Editing a minibinder against an IDEAL domain protein

The starting design is a 91-residue minibinder that lays its first helix across an IDEAL domain-containing protein from Bacillaceae. All structures and binding outcomes here are computed predictions, with nothing measured in the laboratory.

Target sequence: MWVLLKRKKNAGYTLFVPSGVRHEYPLVDLTEQKVVGTVIYKDKVYLKVLVNLKEDTVSVEGSVSDLGDLSMDKESYIDMFQSDARFFVNNHISDPQKYYEELNESIN

Starting binder: HFSPEEKAERESIEPGLYPVLVQTFHEVVYKKQKVKELKEAGGDNAEEIAKLEQEIADKEQKMKRIKRALKNINETELEELEEFLAEVRRQ

In silico complex, binder last:
Amino acid sequence: MWVLLKRKKNAGYTLFVPSGVRHEYPLVDLTEQKVVGTVIYKDKVYLKVLVNLKEDTVSVEGSVSDLGDLSMDKESYIDMFQSDARFFVNNHISDPQKYYEELNESIN
Amino acid sequence: HFSPEEKAERESIEPGLYPVLVQTFHEVVYKKQKVKELKEAGGDNAEEIAKLEQEIADKEQKMKRIKRALKNINETELEELEEFLAEVRRQ
Repeated sequence: MWVLLKRKKNAGYTLFVPSGVRHEYPLVDLTEQKVVGTVIYKDKVYLKVLVNLKEDTVSVEGSVSDLGDLSMDKESYIDMFQSDARFFVNNHISDPQKYYEELNESIN
Repeated sequence: HFSPEEKAERESIEPGLYPVLVQTFHEVVYKKQKVKELKEAGGDNAEEIAKLEQEIADKEQKMKRIKRALKNINETELEELEEFLAEVRRQ
């Protein structure tokens, strides 16, 4: 999750990103241990990754190649989504956006 | 070979490193765009361009170190990983 904030904090601090490439977690299913991560630019989904921790599988749709230098490479996003999926499931975080928003609010 | 407690602590390092990697990447993209704009505008901005290019190089080195830590996360001592995470969060 990317949030544009002007803050005097170390953890969770995010600068404005003029490229506009961001990632989201539209689905976190703690019961089925499935997490979907997406890479988005100008409201279009370029990469969609489904991490299934129960079956230990990863499904990938799309590509970031059309974003050129604006995005990290596809493998970096996949690795990040897998790591975050394990973190969300292990810590019972069903709404990552809300989790990060609350974390940023508690940092003063 | 790690104990269950150490394995759990190591697993918390990755979710700490990825936000720093992503933020640093986007800072590089932003600064590269600024350099491009300054070069296209012309004028007396060589000092600002040089400063930005140095900042880009520093951040690219930071990203390389983070990627190496992620690649070697199971082969690196936990204390070293914790110190590294603290270091890169401070910038």

At one end of the contact face, binder E14 forms a salt bridge with target R86, while P15 rests on target F87 and Y18 on target M80 and S83. Further along, binder L21, V22, F25 and V29 cover the target's L70–M72 loop. Binder H26 and Y30 reach another target loop at V17, P18 and V21. Edits are always to the binder, and lie in this helix unless noted.

Trial 1, E14P+F25D+Y30V, ranks far worse than the start. No reliable pose emerges, so the cause must be inferred. Proline removes the charge that pairs with target R86 and may distort the helix, while the other edits strip aromatic rings from beside the target's loops.

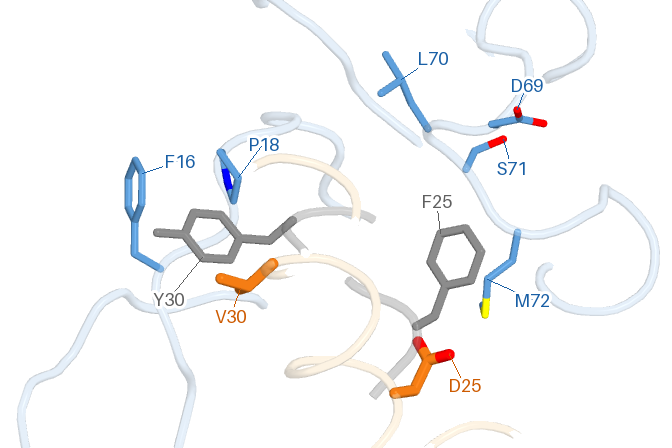
F25D and Y30V, overlaid on the earlier pose near target P18 and L70–M72, with old side chains gray, new ones orange and target residues blue. Dashes in these pictures mark polar contacts in a single prediction; a bond that most other predictions lack is treated as absent in the text.

Trial 2 makes E14Y+Q23F+F25Q, and predicted affinity decreases sharply. The binder's placement is uncertain. Its Q23 has no steady contact to lose, so suspicion falls more on the missing acid at 14 and ring at 25.

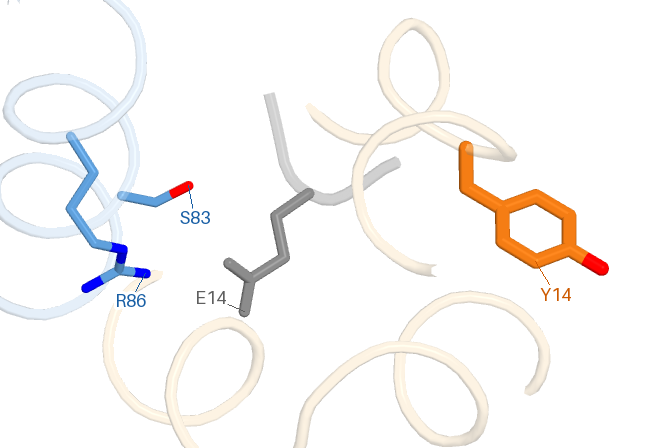
E14Y, overlaid on the earlier pose beside target S83 and R86.

In trial 3, P15A+E77P comes out far behind in the prediction. Where P15 rests on target F87, alanine only grazes target F16. The binder shifts, its H26 losing target V21 and its V29 losing target L70. Binder position 77 lies in a loop without steady target contact, though proline there could affect the fold.

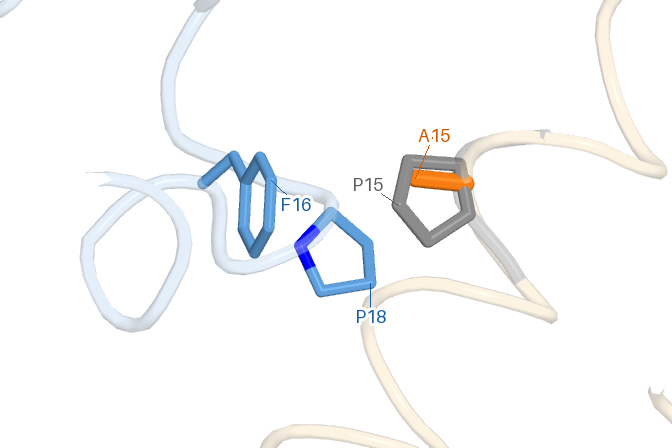
P15A near target F16 and P18, with the old binder overlaid on the new pose.

Trial 4, P15I+Y18K+Y30W, is predicted to diminish binding greatly, and yields no dependable pose. Lysine plausibly suits the nonpolar target M80 less well than a ring does, although the larger side chains at 15 and 30 may also interfere.

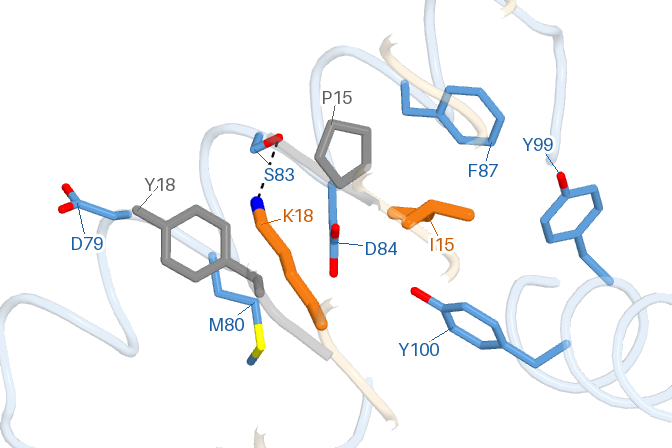
Y18K and P15I with target M80, S83 and F87.

With E14R+P15K in trial 5, predicted affinity is much lower. The binder cannot be placed with confidence. Exchanging the acid that pairs with target R86 for a base, with another base next door, probably turns attraction into repulsion.

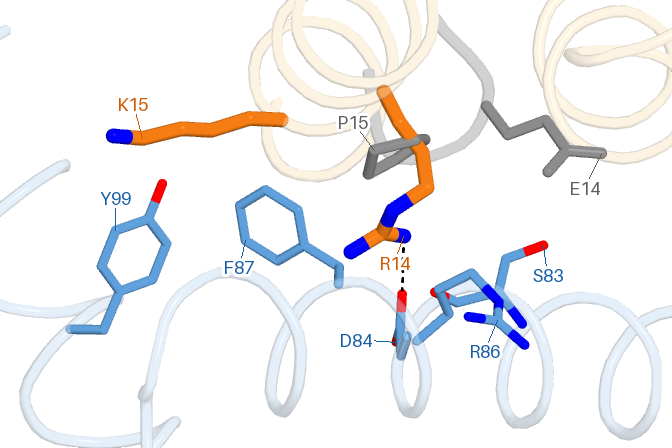
E14R and P15K near target D84, R86 and F87.

Trial 6, P15L+H26F, ranks far worse. Leucine keeps target F87 and adds target Y99 and Y100, while F26 trades target V17 for S19 and retains V21. The pose shifts, and the contacts alone do not explain so large a loss.

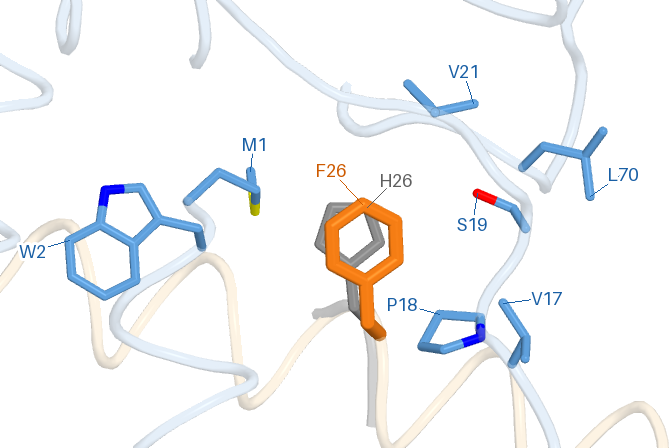
H26F beside target V17, S19 and V21.

Trial 7 introduces E14R+V22R+H26R, and predicted affinity decreases steeply. In a shifted pose, binder R14 pairs with target D79 but lies near the like-charged target R86, which now pairs with binder E11. Binder R22 and R26 reach the target's terminal I107 and N108. The new bonds apparently fail to offset the repulsion and bulk of the arginines.

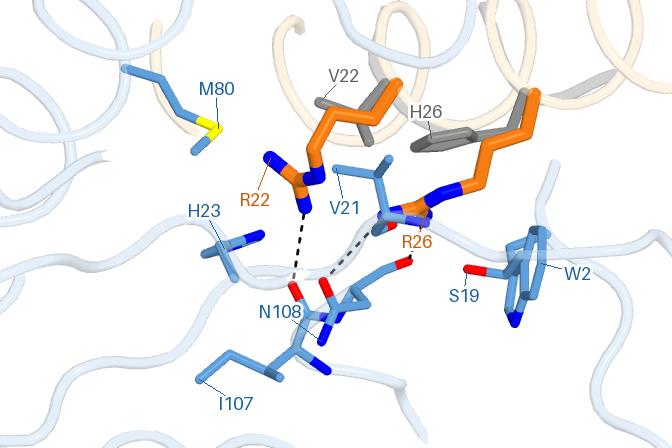
H26R and V22R among target V21, H23, M80, I107 and N108.

Trial 8, Y18F+P19H, comes out ahead in the prediction and replaces the start as the incumbent. Phenylalanine keeps target M80 and S83 and also touches D79, so the hydroxyl seems dispensable. Binder P19 has no steady contact, whereas histidine hydrogen-bonds to target D84 and Y100 and leans on the latter. Removing a proline may also steady the helix, but neither edit is tested alone.

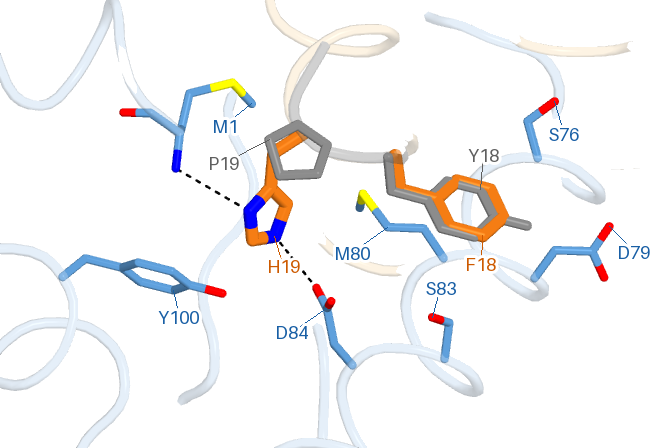
Y18F and P19H with target D79, M80, S83, D84 and Y100.

In trial 9, H19N+F25W ranks far below this incumbent, with no trustworthy pose. Asparagine lacks the ring that meets target Y100, and tryptophan may be too large for the target's L70–M72 loop.

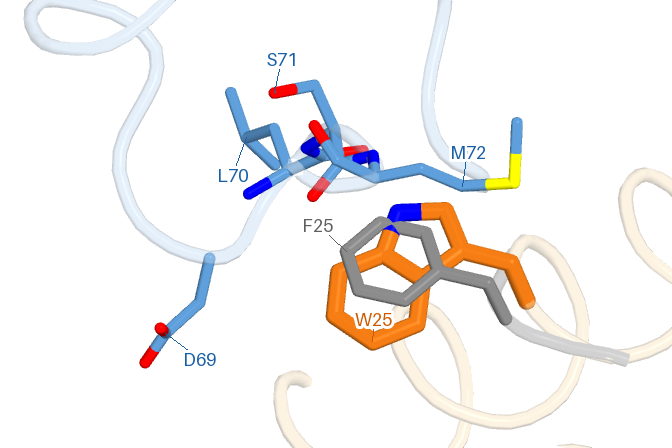
F25W at the target's D69–M72 loop.

Trial 10, E11D+S12N+L21K, is predicted to diminish binding. Binder N12 gains a hydrogen bond to target N91 and closer contact with F87, but the shorter D11 loses the bond to target N90. Lysine at 21 gives up leucine's nonpolar contact with target M72. These losses seem to outweigh the gains.

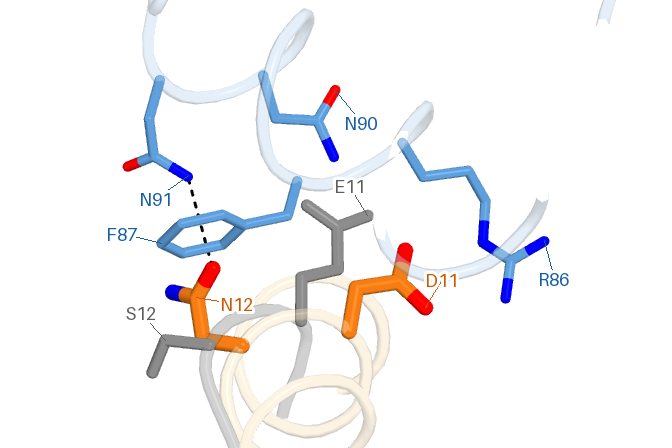
E11D and S12N near target F87, N90 and N91.

Trial 11 makes P15H+V22E+F25H, and predicted affinity increases, so all three edits are kept. Binder H15 retains target F87 and hydrogen-bonds to target D84 and Y100. Like valine, E22 touches target M72, but it also bonds to target H23. Binder H25 stays on the target's L70–M72 loop and bonds to its backbone. Each edit adds polar contacts while preserving packing, which may explain their joint gain.

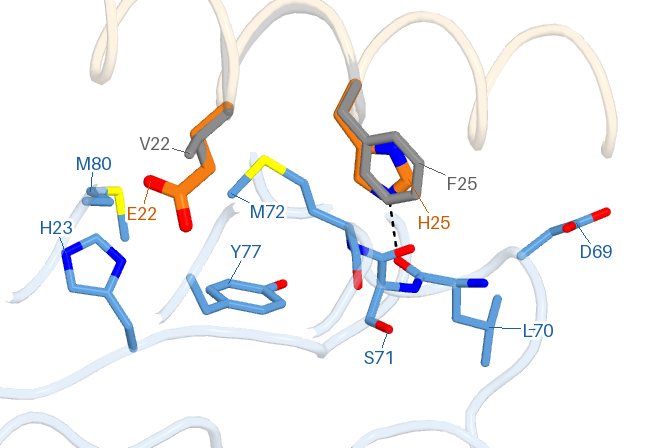
F25H and V22E with target H23 and L70–M72.

With E14R+F18K, trial 12 falls far behind in the prediction and has no reliable pose. It probably combines two liabilities suspected earlier: a positive charge facing target R86 and the loss of the ring over target M80.

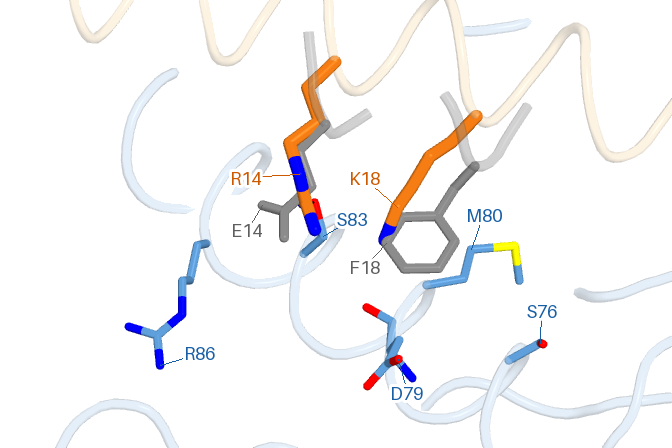
F18K and E14R beside target D79, M80, S83 and R86.

Trial 13, H25F+H26Q, is predicted to boost binding and becomes the incumbent. The restored F25 covers the same loop without histidine's backbone bonds, and binder V29 loses target L70. Glutamine at 26 keeps contact with target V17 and P18 while adding hydrogen bonds to target S19 and the backbone of S19 and V21. Its flexible amide appears well matched to that loop's exposed polar groups.

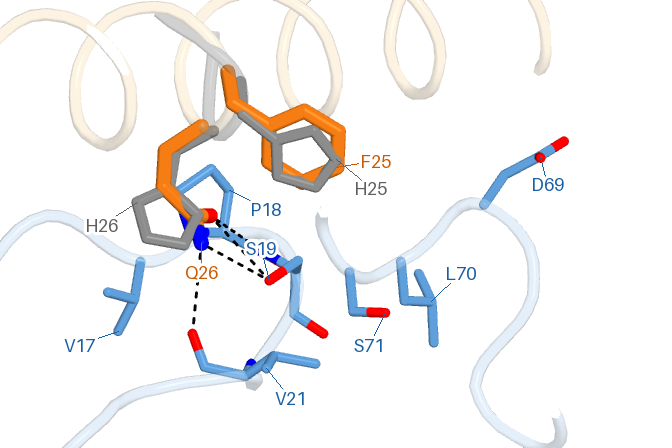
H26Q and H25F with target V17, P18, S19, V21 and L70.

In trial 14, E14A+F25H leaves predicted affinity about the same, and the incumbent stays. Alanine loses the salt bridge to target R86 and the hydrogen bond to S83. Meanwhile H25 regains backbone bonds, and binder K32 and K67 pair with target D69 and D73, respectively. Either these gains compensate, or the R86 bridge matters less than earlier trials suggest.

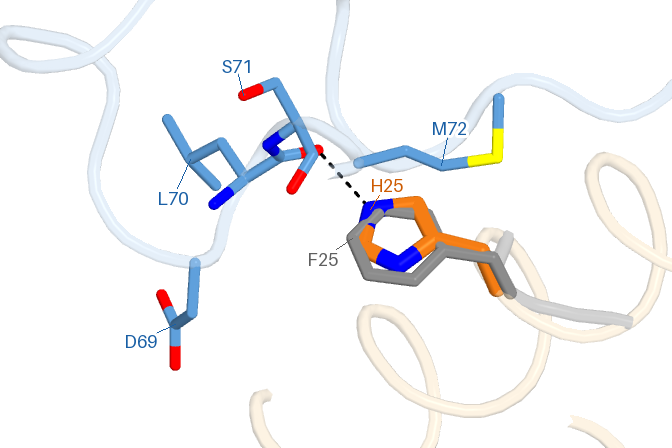
F25H beside target D69, L70, S71 and M72.

Trial 15, H19F+Q91I, ranks about level with the incumbent and is not adopted. Phenylalanine loses contact with target Y13 and the hydrogen bond to Y100, yet still lies against Y100, suggesting that a ring may suffice. Position 91, at the binder's tail, has no steady contact before or after.

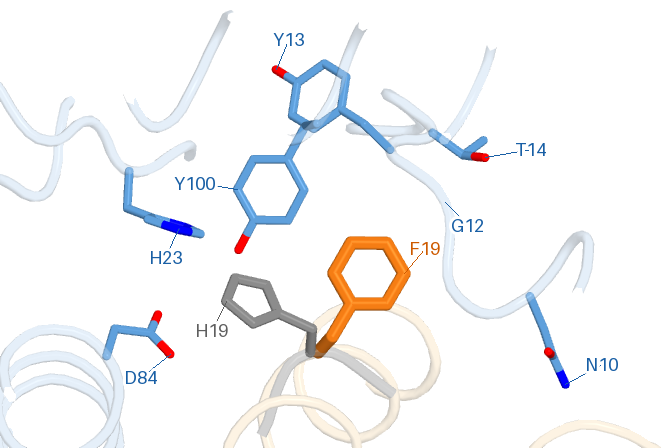
H19F near target Y13, D84 and Y100.

For trial 16, H19E+Q26F+Q91L, predicted affinity is lower. Glutamate keeps a hydrogen bond to target Y100 but loses the ring's packing. Binder F26 touches target T14 and V21 but cannot make glutamine's hydrogen bonds. Either loss could be responsible, while position 91 remains off the interface.

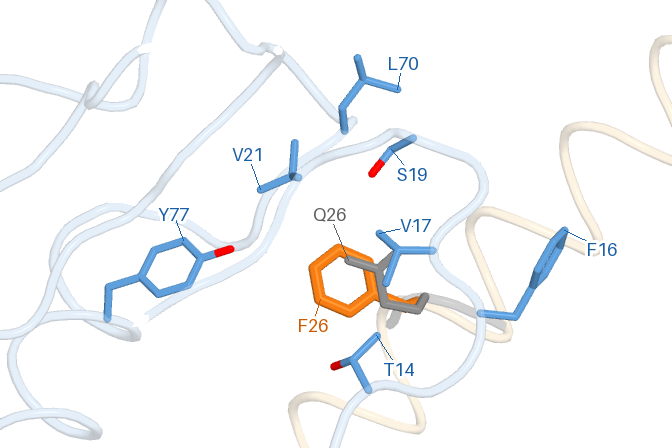
Q26F among target T14, V17, S19 and V21.

The best design is therefore that of trial 13, which ranks far better than the start and has a confidently predicted interface. It carries P15H+Y18F+P19H+V22E+H26Q, with position 25 back at phenylalanine.

Final binder: HFSPEEKAERESIEHGLFHVLEQTFQEVVYKKQKVKELKEAGGDNAEEIAKLEQEIADKEQKMKRIKRALKNINETELEELEEFLAEVRRQ

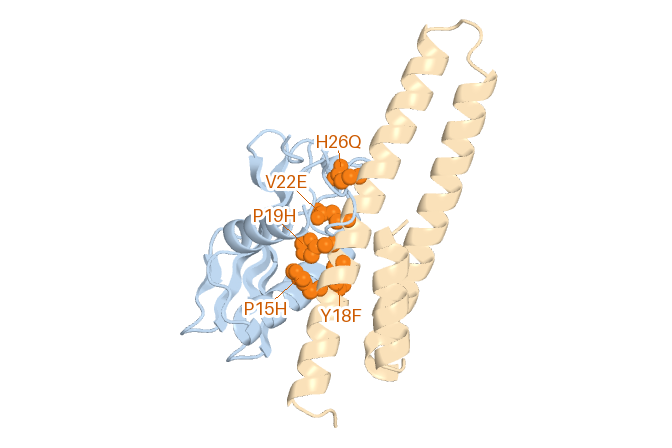
The final complex, with the target pale blue, the binder pale orange and side chains that differ from the start as orange spheres.

Against this target, the predictions favor one helix that combines nonpolar packing with well-placed hydrogen bonds, though each position's preference is inferred from grouped edits. The packing comes from an aromatic ring at binder position 18 over target M80, leucine at 21 on target M72, and phenylalanine or histidine at 25 along target L70–M72. Around these, the predictions favor histidine at 15 for target D84, F87 and Y100, a ring at 19 against target Y100, glutamate at 22 for target H23, and glutamine at 26 for the target's S19 loop. Glutamate at 14 complements target R86, although alanine is tolerated alongside H25. They disfavor variants with positive charge at 14, 18 or 21, aliphatic replacements at 15, aspartate, glutamine or tryptophan at 25, and phenylalanine or arginine at 26.